Researcher: What surface does this minibinder cover on the Roadblock/LAMTOR2 domain-containing protein from Desulforapulum autotrophicum?

The target is: MMDWVLSICSAMGRVKGVDQYILVDSRGNILAHQMEKPESISPLVHSCGRRLSALGGENFIHAVFLRKNNRNLLIFPVGIYHLGVIKQAGMENAQVADAVMECLNRHSAKGA

The starting binder is: NSDKLILMEVPFKKDGSSKLIIIYRDKKDGEVYQAIYERIKKGDKYEYYYSESKVPKDLAKFVVDVYDRF

Predicted structure:
């Protein structure tokens, strides 16, 4: 297991406003997660991450899929990988996104 | 009337410019659109730009399928 994956796993569960997370590799395999149904979510994170790059021009930092329960799904490109985060309902999208990005920057999340 | 499906942020660059992209479904025609709001730093001031366009059918179908399942 890559050292930066272990570092992210140890930190992401403590990021304020992160309810659940999943890290997916370039083939759609789950690298790490703290999530109730990771197998149902990992294909979504993988597919969304790849297709959203076409909309945002590969330079987007994150995307938010809006949900009616306000536990939105945030997708972060992390090199060739994708991080999916389910936000706590009471938090603002931008605040959680900033906190996640700060965590990722601290841990030098370089993909392959 | 519209349903917002996706919000995408292109973060600050070194100069502070950014853009927000909203993917939404218009309830009247059922089509999916992309609205782009740009904030471009010009010295000490910002310039704001807006554009919108229809999302290509294959991407539109994907976005709607995700939203409906999720």
């Amino acid at each position: 297991m890559m050292d930066w994956v272990l570092s992210i796993c140890s930190a992401m569960g403590r990021v304020k406003g992160v309810d659940q997370y999943i890290l997916v590799d370039s083939r759609g395999n789950i690298l790490a997660h703290q999530m109730e149904k990771p197998e149902s979510i990992s294909p979504l994170v993988h597919s969304c991450g790849r297709r959203l790059s076409a909309l945002g021009g590969e330079n987007f930092i994150h995307a938010v899929f809006l949900r009616k329960n306000n536990r939105n799904l945030l997708i972060f490109p992390v090199g060739i990988y994708h991080l999916g985060v389910i936000k706590q309902a009471g938090m603002e999208n931008a605040q959680v996104a900033d906190a996640v990005m700060e965590c990722l920057n601290r841990h030098s999340a370089k993909g392959a | 009337n519209s349903d917002k499906l996706i919000l995408m942020e292109v973060p600050f660059k070194k100069d502070g410019s950014s853009k927000l992209i909203i993917i939404y479904r218009d309830k009247k025609d059922g089509e999916v659109y992309q609205a782009i709001y740009e904030r471009i730093k010009k010295g000490d001031k910002y310039e704001y730009y807006y554009s919108e366009s229809k999302v290509p059918k294959d991407l539109a179908k994907f976005v709607v399928d995700v939203y409906d399942r999720f």

Modeller: It covers an exposed strand edge and the largely hydrophobic patch beside it. The binder's first strand pairs, backbone to backbone, with the target's stretch from Ile61 to Leu66, while its helix lies across the target helix bearing Leu44, Cys48, Arg51 and Leu55. All structures and changes in binding here are computed, with none measured.

Researcher: What does changing the binder's phenylalanine 70 to leucine do?

Modeller: It gives a better predicted binder, which becomes the working design. Phe70, just past the binder's helix, rests on target Leu44, Arg67 and Leu73. Leucine keeps Arg67 and Leu73 and trades Leu44 for Phe65. Elsewhere, binder Arg69 reaches target Leu44, binder Val55 meets target Leu55, and binder Leu59 meets target Ala54. The smaller hydrophobic side chain may let the helix settle more closely.

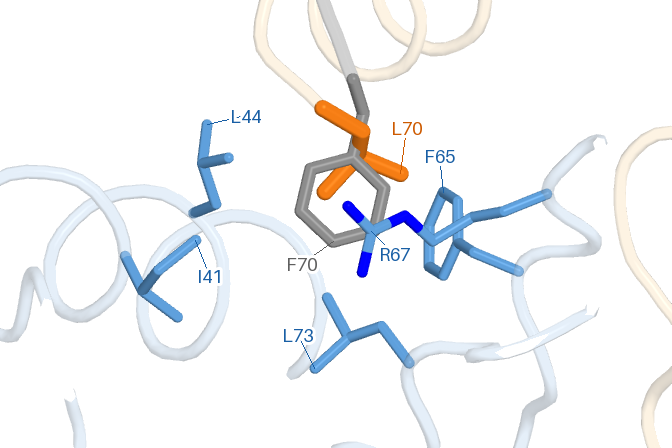
Phenylalanine 70 to leucine, with the old side chain gray, the new one orange, and target residues including Leu44, Phe65, Arg67 and Leu73 blue. The close-ups each come from a single predicted structure, whose polar contacts are dashed; the description keeps to bonds found in a majority of the models.

Researcher: What about proline 11 to histidine with lysine 19 to arginine?

Modeller: That design ranks far worse. Binder Pro11 sits in a loop against target Asn59 and Phe60, while Lys19, on the binder's second strand, only grazes target Gly56 and Glu58. The variant cannot be placed reliably. Losing proline's rigid ring may matter, but the substitutions are not separated.

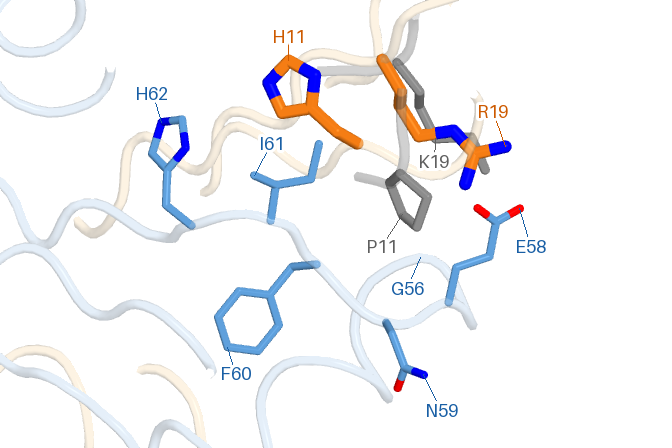
Proline 11 to histidine and lysine 19 to arginine, overlaid on the earlier pose near target Glu58, Asn59 and Phe60.

Researcher: And arginine 69 to lysine, with leucine 70 back to phenylalanine?

Modeller: The pair comes out behind in the prediction. Lysine loses the hold that binder Arg69 has on target Leu44, and phenylalanine touches target Ile86 in place of Phe65. Farther away, binder Glu9 loses its backbone bond to target Ile61. Undoing the earlier gain could account for this, so lysine's share is unclear.

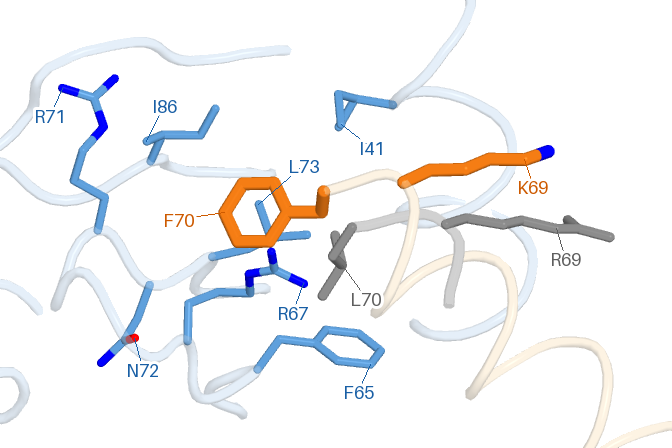
Leucine 70 to phenylalanine and arginine 69 to lysine, with target Phe65, Arg67, Leu73 and Ile86.

Researcher: How does isoleucine 23 to asparagine fare with leucine 70 to alanine?

Modeller: It is predicted to bind far more weakly. Ile23, on the binder's second strand, covers target Leu55, and binder Leu70 lies among target Phe65, Arg67 and Leu73. No dependable arrangement emerges for the variant. A polar amide and a lone methyl group probably supply too little hydrophobic surface.

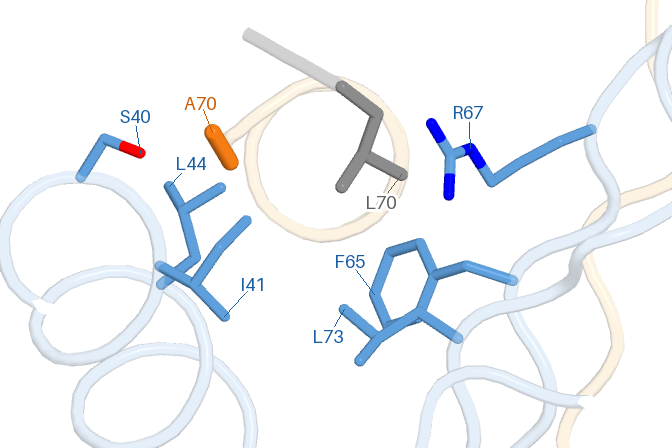
Leucine 70 to alanine, overlaid on the earlier pose beside target Phe65, Arg67 and Leu73.

Researcher: What happens with isoleucine 6 to phenylalanine?

Modeller: It ranks about the same, so isoleucine stays. From the binder's first strand, Ile6 touches target Phe65, and the larger ring also reaches target Leu52 and Ala63. Binder Asp58 gains a salt bridge to target Arg51, but binder Glu9 loses its backbone bond to target Ile61. The gains and losses may cancel.

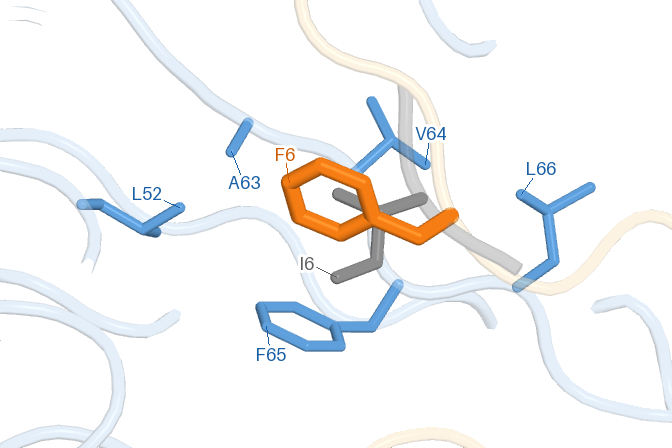
Isoleucine 6 to phenylalanine, with target Leu52, Ala63 and Phe65.

Researcher: And aspartate 58 to serine?

Modeller: That is inferior by the score. Asp58, in the binder's helix, only brushes target Arg51, and the serine design has no trustworthy placement. So light a contact explains little, though a negative charge near arginine may help without close packing.

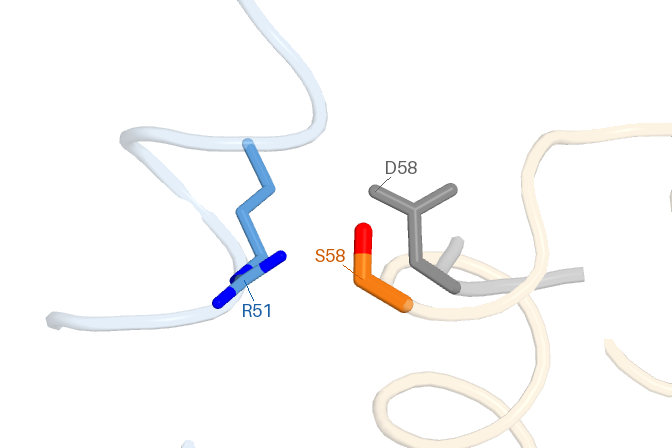
Aspartate 58 to serine, with target Arg51.

Researcher: What does methionine 8 to isoleucine do?

Modeller: It comes out roughly level in the prediction, and methionine is kept. Both side chains reach from the binder's first strand to target Leu52, Leu55 and Phe60. Isoleucine misses target Ala63, and some packing on the target helix lapses elsewhere, but a branched hydrophobic residue seems to fill this site adequately.

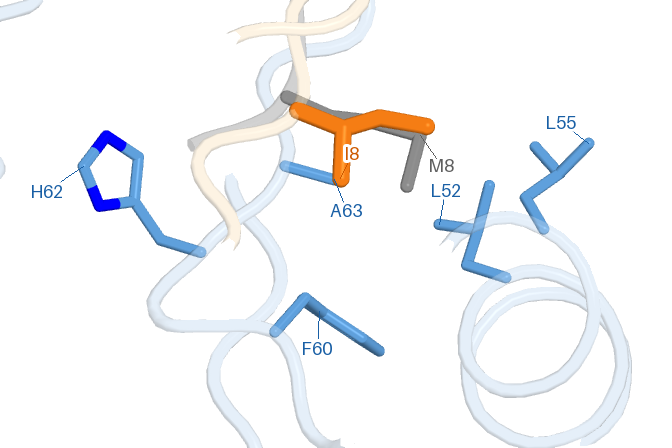
Methionine 8 to isoleucine, among target Leu52, Leu55, Phe60 and Ala63.

Researcher: How about isoleucine 6 to tyrosine with leucine 7 to methionine?

Modeller: This is a far poorer predicted binder. In the working design, Ile6 touches target Phe65, while binder Leu7 bonds to the backbone of target Val64 and leans on Leu66. The variant's contacts are uncertain. Since phenylalanine is tolerated at position 6, ring size alone is an unlikely cause; burying tyrosine's hydroxyl or introducing the flexible methionine may be responsible.

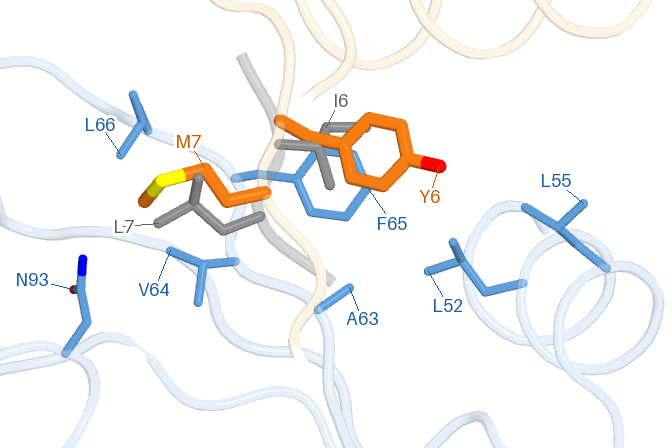
Isoleucine 6 to tyrosine and leucine 7 to methionine, with target Leu52, Val64, Phe65 and Leu66.

Researcher: And leucine 7 to isoleucine with glutamate 9 to isoleucine?

Modeller: The design ranks worse. The binder shifts, and its positions 5, 7 and 9 lose their backbone bonds to the target's strand edge. Binder Ile7 now touches target Leu52 and Leu66, while binder Ile9 lies on target Leu55. The new hydrophobic contacts apparently do not repay the lost strand pairing.

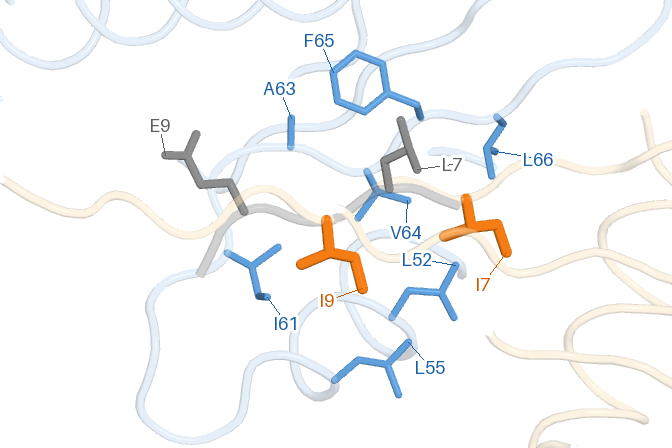
Leucine 7 to isoleucine and glutamate 9 to isoleucine, with target Leu52, Leu55, Ile61 and Leu66.

Researcher: What comes of glutamate 9 to arginine with isoleucine 21 to methionine?

Modeller: It falls far behind in the prediction. Binder Glu9 pairs with target Ile61 and His62, and Ile21, on the binder's second strand, skims target Leu55 and Gly56. Without a reliable structure for the variant, contacts cannot say whether the charge reversal or the longer methionine is responsible.

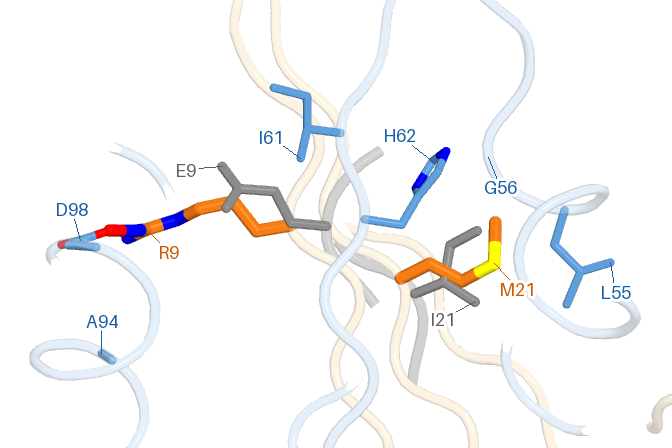
Glutamate 9 to arginine and isoleucine 21 to methionine, with target Leu55, Gly56, Ile61 and His62.

Researcher: What about leucine 5 to glycine with tyrosine 67 to phenylalanine?

Modeller: Binding is predicted to be much weaker. Binder Leu5 makes a backbone bond with target Leu66. Tyr67, in the binder's helix, also bonds to that residue's backbone and rests against it and target Phe65. The variant has no settled placement. Glycine may loosen the strand, and phenylalanine lacks tyrosine's hydrogen-bonding hydroxyl.

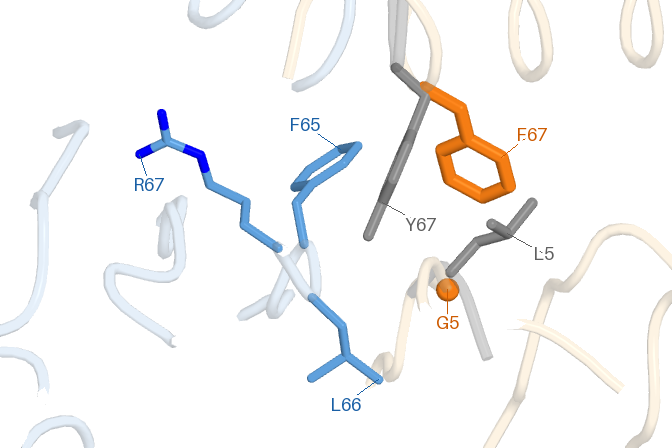
Leucine 5 to glycine and tyrosine 67 to phenylalanine, with target Phe65, Leu66 and Arg67.

Researcher: And phenylalanine 62 to glutamate?

Modeller: That is far inferior by the score. Phe62 extends from the binder's helix over target Ser47, Cys48 and Arg51. Glutamate could in principle pair with the arginine, yet no convincing complex appears. The site probably needs a broad nonpolar face more than an opposite charge.

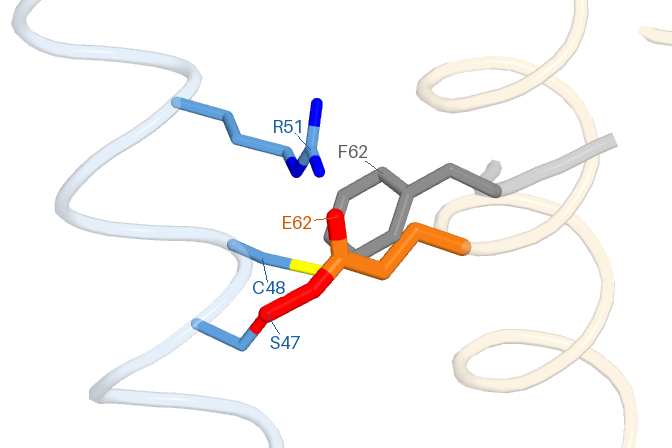
Phenylalanine 62 to glutamate, with target Ser47, Cys48 and Arg51.

Researcher: How does leucine 7 to alanine do with leucine 70 to methionine?

Modeller: It ranks far worse, and its contacts cannot be read with confidence. Alanine lacks the bulk that binder Leu7 sets against target Leu66, and it favors strands less. Methionine may fit differently among target Phe65, Arg67 and Leu73. Either could contribute.

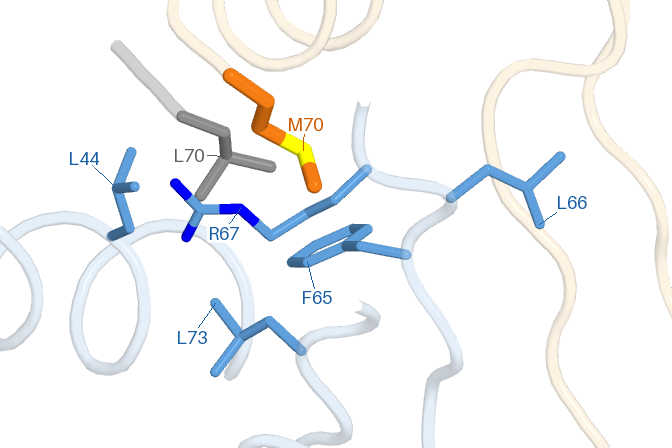
Leucine 70 to methionine, with target Phe65, Arg67 and Leu73.

Researcher: What does proline 11 to glutamate do?

Modeller: It makes a much poorer predicted binder. Proline's packing against target Asn59 and Phe60 gives way to an uncertain placement. Together with the histidine design, this suggests that the binder's loop depends on proline's compact shape or its restraint of the backbone.

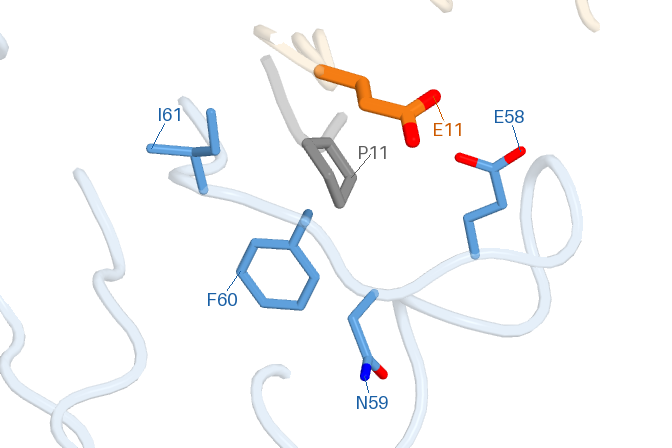
Proline 11 to glutamate, overlaid on the earlier pose near target Glu58, Asn59 and Phe60.

Researcher: And leucine 5 to phenylalanine with aspartate 58 to alanine?

Modeller: The prediction puts it far behind, with no reliable complex. Binder Leu5 meets target Leu66 through the backbone, so contacts say little about a ring there. Alanine, like serine earlier, removes the negative charge near target Arg51, which may explain part of the loss.

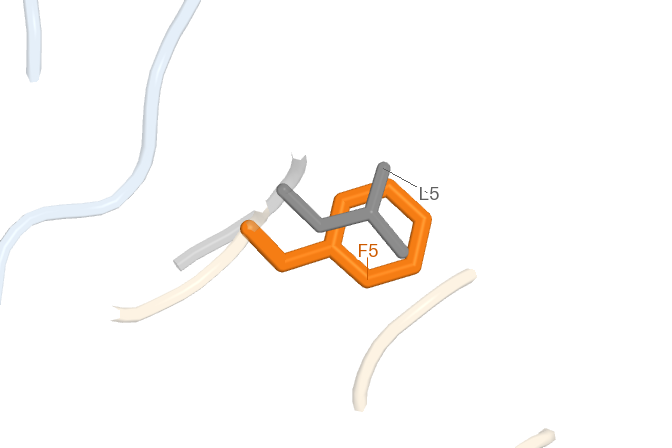
Leucine 5 to phenylalanine, with no target residue close enough to be drawn.

Researcher: What happens with methionine 8 to glutamine?

Modeller: It is predicted to bind more weakly. Methionine nestles among target Leu52, Leu55, Phe60 and Ala63, whereas glutamine touches target His62 and bonds to its backbone. The binder shifts, and its Leu5 and Leu7 lose their backbone bonds. Since isoleucine is tolerated, the likely difficulty is a polar amide at a hydrophobic site.

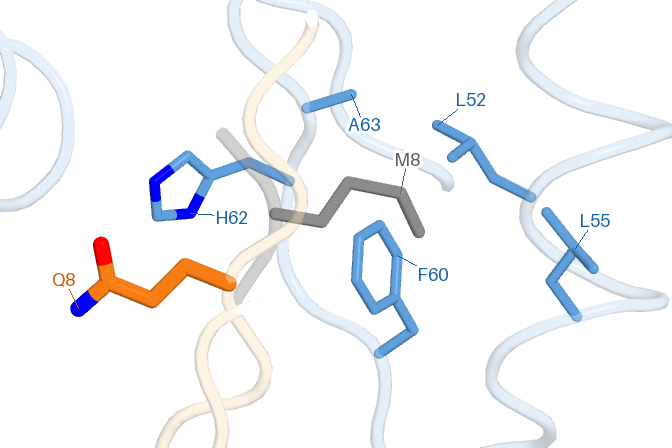
Methionine 8 to glutamine, with target Leu52, Leu55, Phe60 and His62.

Researcher: How about valine 10 to isoleucine with proline 11 to glutamate?

Modeller: By the score, it is far inferior. In the binder's loop, Val10 touches target Glu58, next to where proline meets target Asn59 and Phe60. The new contacts are unresolved. Glutamate at position 11 already causes a large drop alone, so isoleucine's effect is unknown.

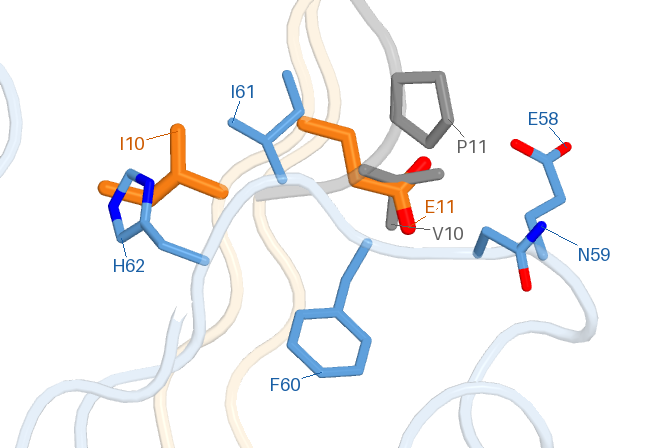
Valine 10 to isoleucine and proline 11 to glutamate, overlaid on the earlier pose near target Glu58, Asn59 and Phe60.

Researcher: And glutamate 9 to glutamine with glutamine 34 to arginine?

Modeller: This design is predicted to bind far more tightly and becomes the working design. Binder Gln9 keeps glutamate's backbone bonds and packing with target Ile61 and His62. On the binder's third strand, Gln34 bonds to the backbone of target Gly56; arginine instead bonds to that of target Leu55 and lies against Gly56. Binder Lys19 gains packing on target Glu58, and binder Val63 on target Leu55, though some contact with target Ala63 and Leu44 is lost. Both substitutions make the binder more positive, which may suit the area around target Glu58, but neither can be credited alone.

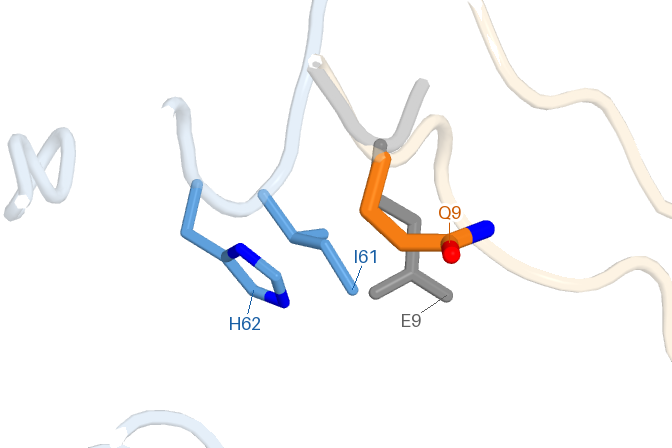
Glutamate 9 to glutamine, with target Ile61 and His62.

Researcher: Which design is best overall?

Modeller: The one carrying phenylalanine 70 to leucine, glutamate 9 to glutamine and glutamine 34 to arginine. It ranks far better than the start, and its interface is confidently predicted.

Its sequence is: NSDKLILMQVPFKKDGSSKLIIIYRDKKDGEVYRAIYERIKKGDKYEYYYSESKVPKDLAKFVVDVYDRL

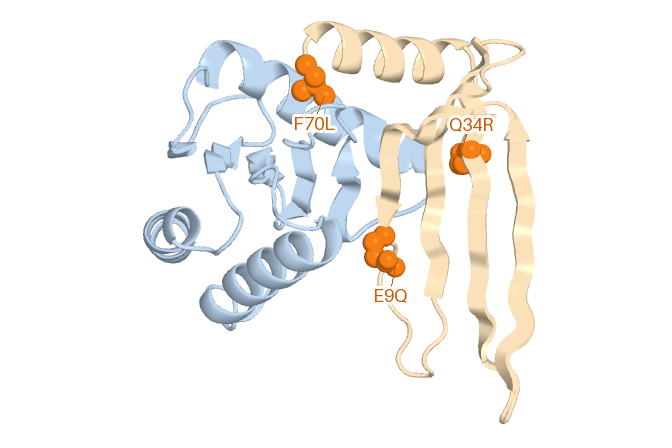
The whole final complex, with the target pale blue, the binder pale orange, and side chains that differ from the start as orange spheres.

Researcher: What does this target want from a binder?

Modeller: The predictions favor a strand paired with the target's edge through binder positions 5, 7 and 9, with leucine kept at 5 and 7 and proline at 11. Between the paired residues they favor hydrophobic side chains: isoleucine or phenylalanine at 6, and methionine or isoleucine at 8. Along the binder's helix and just beyond, they favor phenylalanine at 62, aspartate at 58 facing target Arg51, and leucine over phenylalanine at 70. Binder Gln9 and Arg34 are favored as a pair. Binder Ile23 and Tyr67 also look worth keeping, though that evidence comes from combined substitutions.

The predictions argue against replacing the proline, removing the charge at 58, putting polar or charged side chains at 8 or 62, and gaining hydrophobic contact at the expense of strand pairing.